Biochemist: The target is a Roadblock/LAMTOR2 domain-containing protein from a Bacillota bacterium: MDYKVMLDGTLKKVEGVLTVSFCGVDGLGIANSTYPVLPPNLEIGDAQVATFIVHKRDSLKQIGVEGFVEDITIAGRYVVLIRMVSDDYFVSMICSQLVNIKKARYHLFLLAEQLKREIT

The starting binder is a nanobody, numbered sequentially along its chain: DVQLVESGGGVVQPGGSLRLSCVASGYTVSNSESGWYRQAPGKEREKVAHISRSGRTTYADSAKGRFTISRDESKNTVYLQMNSLRPEDTAAYYCRAFVPSRAGAYWGQGTLVTVSS

Co-folded model of the target and the binder:
């Protein structure tokens, strides 16, 4: 299986998606796809997203909320989407603020389900 | 180079037990997703058992309660303990690993299990 090809396909499905990443919660970037021209200073940030996931999941667990599945963060000019593949892996997108969030979320979900089937 | 080498297959009577071993090289089994698959003649390959990097296990309905996947880091080996074997368990059994550091999945060559009287 060529994970880069899968991520490239997902990037192409939704206008405004800048990056798609497949990564472990330990911060290990497994594969990624990026739009050919990224805004200056935008980085993929797999390790930073992984840290965010672990911290958020742990904090939610402390208040009795388990089963973290996805996150949608709107920050400045960007929308950052995260979807868990399993407890150990995630996929993420960094998108421009004009992205169709529902469409992006849907295609990230499809990618996550496909990867879950592939790695388990 | 990643290699997976299965062993422990053979011929066993119904109700018997076998333990399959999958010795891994080129990566550490605790840093991978590992699974056992089987393929009977004329059938599609199917998942039997899976152990995640963090140690969580899952099983196909046909294997649940009878089979146990485990691993031993000191021997870099993944096991499938098969109990209460039935004729329908007859298949070639394959070890598979997803190795995140290599961004790849790898298969062993298979070991044959025959359950018959």
């Amino acid at each position: 299986m060529d994970y880069k090809v899968m991520l490239d396909g997902t990037l192409k499905k939704v206008e405004g998606v800048l990056t798609v990443s497949f990564c472990g919660v330990d911060g290990l970037g497994i594969a990624n796809s990026t739009y050919p021209v990224l805004p200056p200073n935008l980085e993929i940030g797999d390790a930073q997203v992984a840290t965010f996931i672990v911290h958020k999941r742990d904090s939610l667990k402390q208040i009795g909320v388990e089963g973290f599945v996805e996150d949608i963060t709107i920050a400045g000019r960007y929308v950052v989407l995260i979807r868990m593949v399993s407890d150990d892996y995630f996929v993420s997108m960094i998108c421009s603020q004009l992205v169709n969030i529902k469409k992006a979320r849907y295609h990230l979900f499809l990618l996550a389900e496909q990867l879950k089937r592939e790695i388990t | 180079d990643v290699q997976l080498v299965e062993s422990g297959g053979g011929v066993v009577q119904p109700g018997g037990s076998l333990r399959l071993s999958c010795v891994a090289s080129g990566y550490t089994v605790s840093n991978s997703e590992s699974g056992w698959y089987r393929q009977a003649p004329g059938k599609e390959r199917e998942k039997v058992a899976h152990i995640s990097r963090s140690g969580r296990t899952t099983y196909a309905d046909s294997a649940k309660g009878r089979f146990t996947i485990s691993r031993d880091e000191s021997k870099n080996t993944v096991y499938l303990q098969m109990n209460s074997l039935r004729p329908e368990d007859t298949a070639a059994y394959y070890c598979r690993a997803f190795v995140p550091s290599r961004a790849g999945a790898y298969w062993g060559q298979g070991t044959l299990v025959t359950v018959s009287s």

Structural biologist: All the structures and effects here are computational predictions, judged at the binding interface rather than measured.

Biochemist: Does F98Y, in the binder's CDR3, improve complementarity with the target?

Structural biologist: No, predicted binding worsens sharply, and the starting design remains the current lead. Phe98 nestles against a largely hydrophobic patch made of the target's Tyr3, Phe22, Ile30, Tyr89 and Ile119. With tyrosine, the nanobody cannot be placed reliably. Only a hydroxyl is added, so I infer that the patch lacks either room or a hydrogen-bond partner for it.

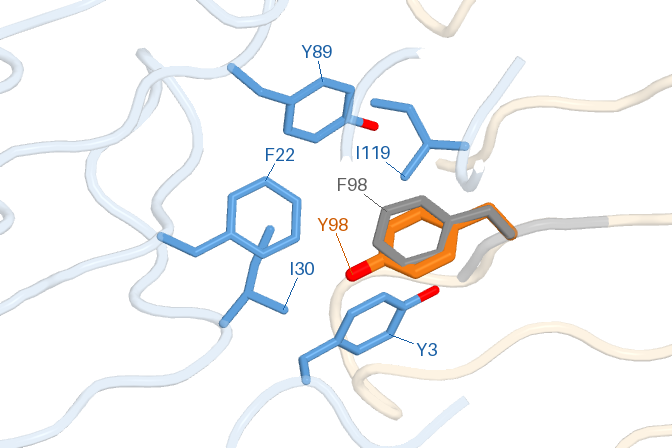
F98Y overlaid on the earlier pose, with the old side chain gray, the new one orange, and target Tyr3, Phe22, Ile30, Tyr89 and Ile119 blue. These views use one predicted model apiece and draw its polar contacts as dashes; the text goes by what most predictions agree on, which may be fewer bonds.

Biochemist: How does R96I, also in CDR3, affect affinity?

Structural biologist: Predicted affinity decreases greatly. The binder's Arg96 hydrogen-bonds to the backbone of Glu118, in the target's last helix, whereas the mutant has no convincing bound arrangement. Isoleucine is shorter and its side chain cannot donate a hydrogen bond, so it probably gives up an anchor.

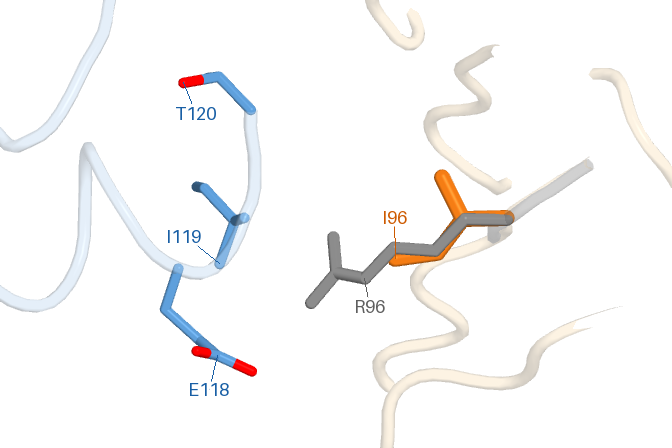
R96I overlaid on the earlier pose, beside target Glu118, Ile119 and Thr120.

Biochemist: Does A105I in CDR3 leave binding unchanged?

Structural biologist: No, predicted binding goes up, and this mutant becomes the current lead. The binder's Ala105 only grazes target Tyr3, while isoleucine rests against target Glu118. Glutamate has a short hydrocarbon stretch below its charged tip, and the larger side chain may gain by covering it.

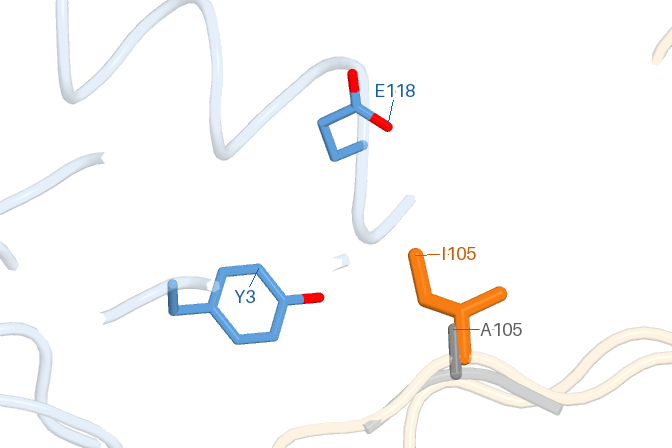
A105I with target Tyr3 and Glu118.

Biochemist: Is binding preserved, improved or reduced when A103V is added in the same loop?

Structural biologist: Greatly reduced, by prediction. In the current lead, Ala103 lies against target Tyr3, and with valine no dependable complex emerges. Valine branches right beside the backbone, so it may crowd a spot that suits a methyl group, or distort the loop.

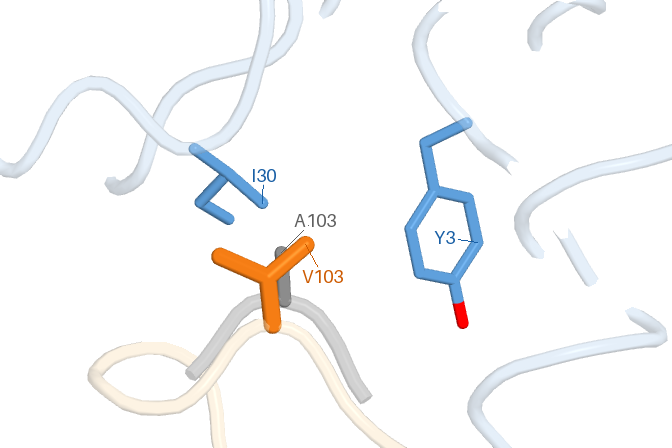
A103V with target Tyr3 and Ile30.

Biochemist: Do H50F in CDR2 and P100K in CDR3 together improve the fit?

Structural biologist: No, modelled binding is far worse. The binder's His50 sits against the target's terminal Thr120, and Pro100 against target Ile30 and Tyr89. The double mutant's placement is uncertain. Lysine would bring a charge to a greasy surface, and phenylalanine removes histidine's polar nitrogens, but I cannot divide the loss between them.

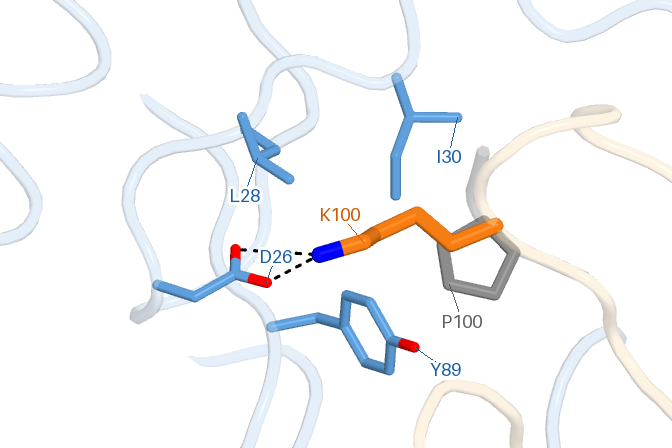
P100K with target Asp26, Leu28, Ile30 and Tyr89.

Biochemist: What does F98L do to affinity?

Structural biologist: Computed affinity falls steeply. The binder loses the ring that meets target Tyr3, Phe22 and their neighbours, and no trustworthy binding mode remains. Leucine is hydrophobic too, but smaller and not flat, which suggests that this patch needs a particular shape as well as a nonpolar surface.

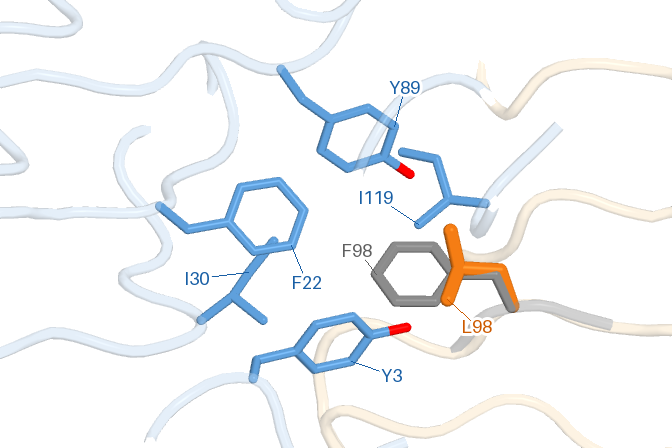
F98L overlaid on the earlier pose, among target Tyr3, Phe22, Ile30, Tyr89 and Ile119.

Biochemist: Does binding stay the same with R56Y in CDR2?

Structural biologist: No, it is predicted to go down. The binder's Arg56 lies along Asp87, in an acidic target loop, and forms a salt bridge with it. Tyrosine keeps no consistent contact with the target. A neutral ring presumably cannot replace a flexible positive side chain opposite a carboxylate.

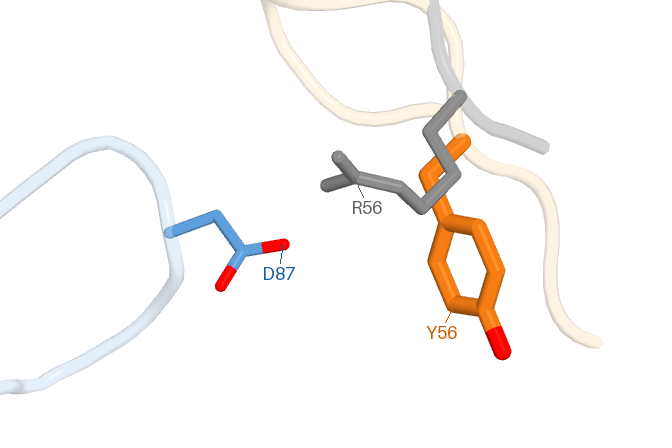
R56Y with target Asp87.

Biochemist: With H50I in CDR2 and S101L in CDR3, is binding preserved, improved or reduced?

Structural biologist: The prediction is a large reduction. Beforehand, the binder's His50 meets target Thr120 and its Ser101 just brushes target Leu28. Afterwards, the complex is too uncertain to read contacts from. Both mutants lacking His50 fare badly, but each carries a second mutation, so neither isolates the histidine's role.

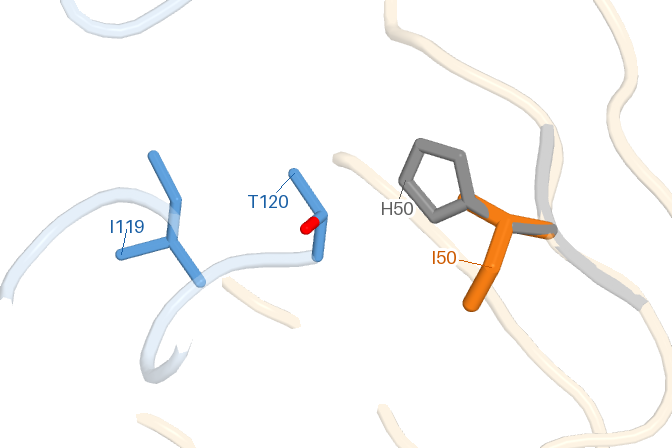
H50I overlaid on the earlier pose, beside target Ile119 and Thr120.

Biochemist: Does pairing E33M in CDR1 with R56Q in CDR2 improve complementarity?

Structural biologist: No, expected binding worsens greatly. The binder's Glu33 sits near the like charge of target Asp88, but it also presses against target Tyr89 and hydrogen-bonds to it. Methionine would relieve the repulsion at the cost of that bond, while glutamine cannot keep Arg56's salt bridge to target Asp87. The mutant has no clear bound position, and either loss could contribute.

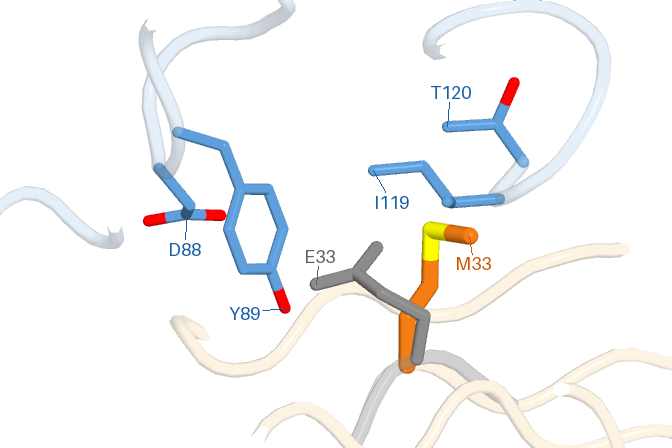
E33M overlaid on the earlier pose, near target Asp88, Tyr89, Ile119 and Thr120.

Biochemist: How does affinity respond to S52H in CDR2 plus I105R in CDR3?

Structural biologist: It drops heavily in the prediction. The binder's Ser52 lightly touches target Asp88, and its Ile105 leans on target Glu118. Arginine near a glutamate sounds attractive, yet no credible complex results. Histidine may be too bulky, or the isoleucine's packing may be missed. This pair cannot tell us which.

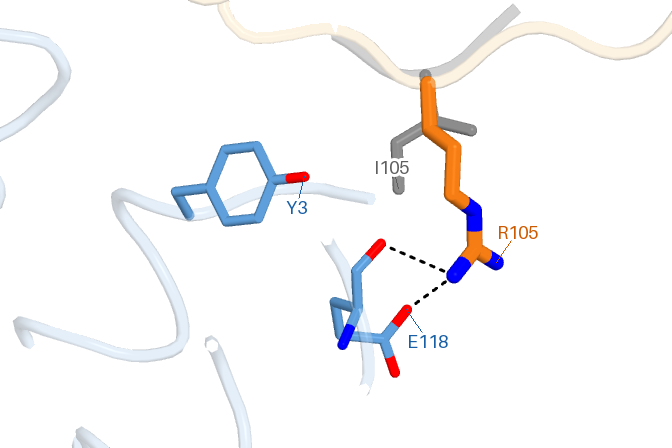
I105R with target Tyr3 and Glu118.

Biochemist: Is binding unchanged by F98N?

Structural biologist: No, computed binding goes far down. Asparagine offers a small polar amide where the binder's phenyl ring meets the hydrophobic patch, and the mutant's position is unresolved. Taken with tyrosine and leucine, this suggests that phenylalanine's size, flatness and lack of polar groups matter together.

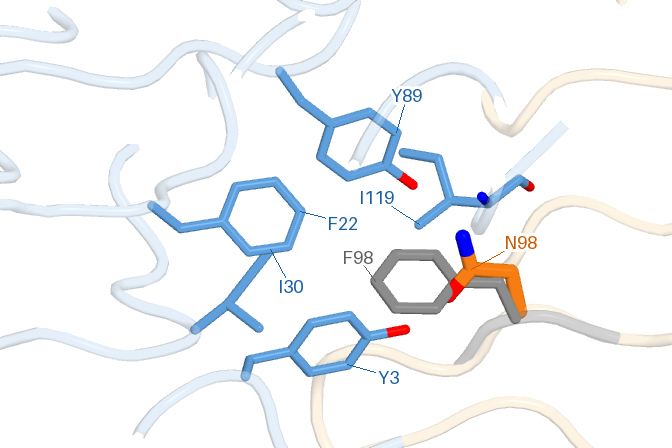
F98N overlaid on the earlier pose, among target Tyr3, Phe22, Ile30, Tyr89 and Ile119.

Biochemist: Does P100V alone preserve, improve or reduce binding?

Structural biologist: It reduces predicted binding. Valine touches the same target strand residues as proline, Ile30 and Tyr89, so the contacts do not explain the loss. One possibility is that proline's ring restricts the backbone and helps hold CDR3 in shape.

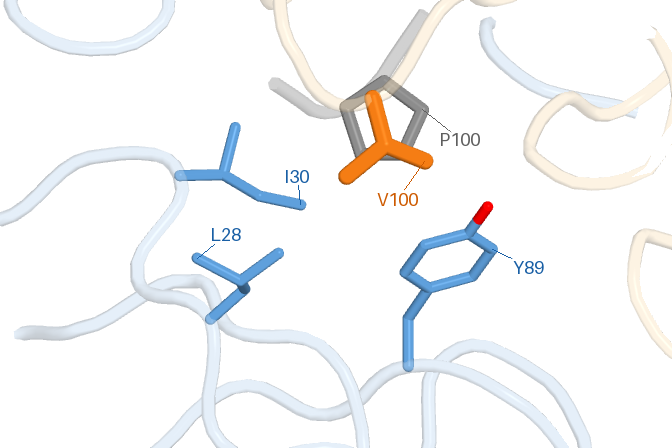
P100V with target Leu28, Ile30 and Tyr89.

Biochemist: Does E33T by itself give a better match to the target?

Structural biologist: No, modelled binding is much worse. Threonine removes the negative charge near target Asp88, but the nanobody no longer has a well-defined placement. It is probably too short to reproduce glutamate's hydrogen bond and packing with target Tyr89. Methionine has length but little polarity, so both mutants fit a need for reach and hydrogen bonding.

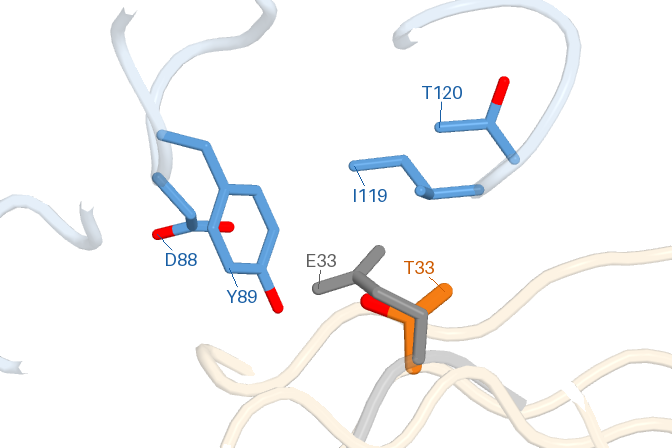
E33T overlaid on the earlier pose, near target Asp88, Tyr89, Ile119 and Thr120.

Biochemist: What is the effect on affinity of R96A with G104E, both in CDR3?

Structural biologist: A large predicted decrease. Alanine cannot make Arg96's hydrogen bond to the backbone of target Glu118, and glutamate adds bulk and charge where the binder's Gly104 skims target Tyr3. The mutant's contacts cannot be assigned with confidence. The result agrees with R96I, although the glutamate may do harm of its own.

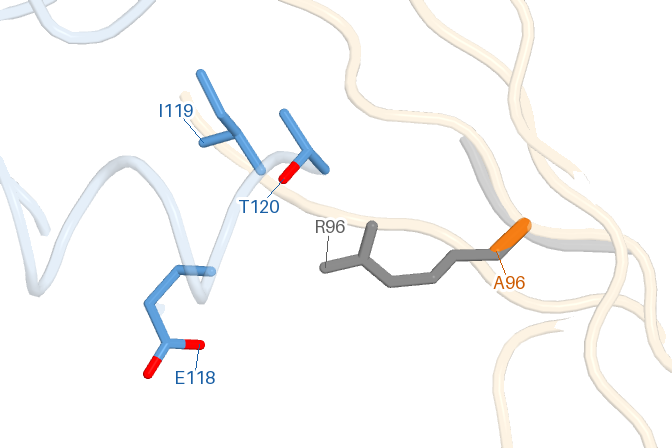
R96A overlaid on the earlier pose, beside target Glu118, Ile119 and Thr120.

Biochemist: Does R53K in CDR2 leave binding as it is?

Structural biologist: No, predicted binding goes up, and R53K joins A105I in the current lead. Arg53 forms a salt bridge with target Asp26, hydrogen-bonds to the backbone of target Asp88 and lies against target Tyr89. Lysine keeps only the salt bridge, so the contacts do not account for the gain. Its slimmer tip may simply fit more easily between the acidic loops.

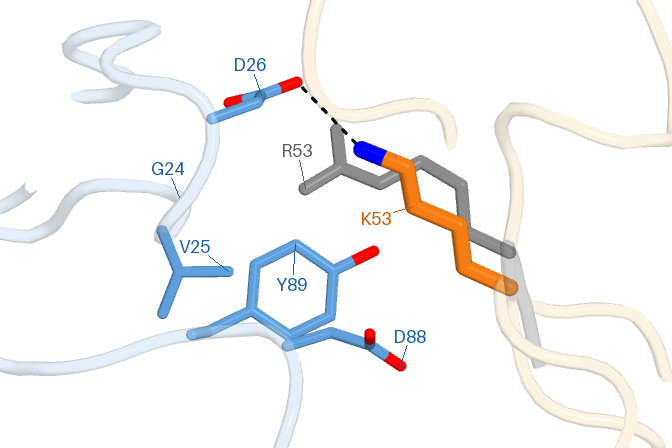
R53K with target Gly24, Val25, Asp26, Asp88 and Tyr89.

Biochemist: Is binding preserved, improved or reduced after T57L in CDR2 and G104A in CDR3?

Structural biologist: Improved, in the prediction, so both enter the current lead. Neither threonine nor leucine at binder position 57 makes a lasting target contact, and alanine at 104 only skims target Tyr3, as glycine does. The contacts offer no explanation. Alanine might stiffen the loop, but neither mutation can be credited alone.

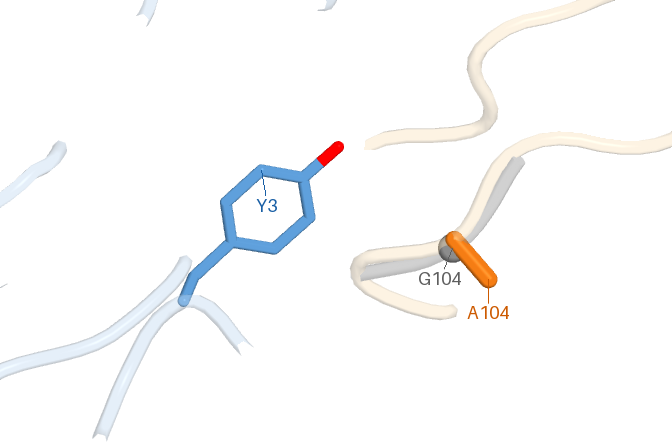
G104A with target Tyr3.

Biochemist: Does R56L improve complementarity at the interface?

Structural biologist: No, predicted binding worsens greatly, so the binder keeps Arg56. Leucine cannot form its salt bridge with target Asp87, and the mutant lacks a reliable bound orientation. Tyrosine, leucine and, in a pair, glutamine all fare worse here, which points to the positive charge as the useful feature.

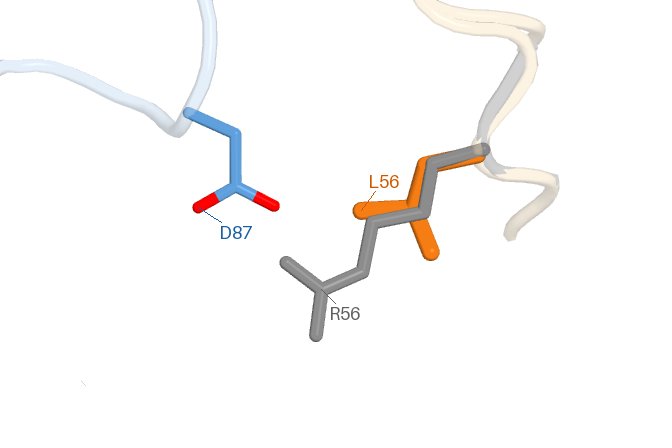
R56L overlaid on the earlier pose, beside target Asp87.

Biochemist: Which design comes out best overall?

Structural biologist: The one carrying R53K, T57L, G104A and A105I. It is predicted to bind far better than the starting nanobody, and its interface is modelled with confidence: DVQLVESGGGVVQPGGSLRLSCVASGYTVSNSESGWYRQAPGKEREKVAHISKSGRLTYADSAKGRFTISRDESKNTVYLQMNSLRPEDTAAYYCRAFVPSRAAIYWGQGTLVTVSS

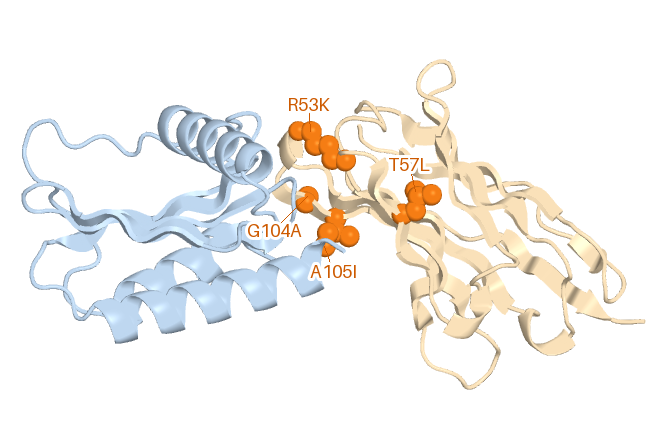
The whole final complex, with the target pale blue, the binder pale orange and the side chains that differ from the start as orange spheres.

Biochemist: So what does this target want from a binder?

Structural biologist: The predictions favor a closely fitted hydrophobic centre in CDR3. That means phenylalanine at binder position 98, against target Tyr3, Phe22, Ile30, Tyr89 and Ile119, supported by proline at 100 and a small alanine at 103. Isoleucine is favored over alanine at 105, although its contact with target Glu118 is not prominent in the final model.

Around that centre they favor long polar side chains on the binder: Lys53 opposite target Asp26, Arg56 opposite target Asp87, Glu33 bonded to target Tyr89, and Arg96 reaching the backbone of target Glu118. The binder's Ser54 also hydrogen-bonds to target Asp88, while its His50 and framework residues Tyr37 and Lys47 hold target Thr120, though none of these is tested alone. Leu57 and Ala104 are supported only as a pair.

The predictions argue against reshaping the ring at 98, enlarging 103, replacing Pro100, or putting neutral side chains at 56 or 96. They also warn against removing Glu33 merely because a like charge sits nearby, since its hydrogen bond and packing appear to be worth more than the repulsion costs.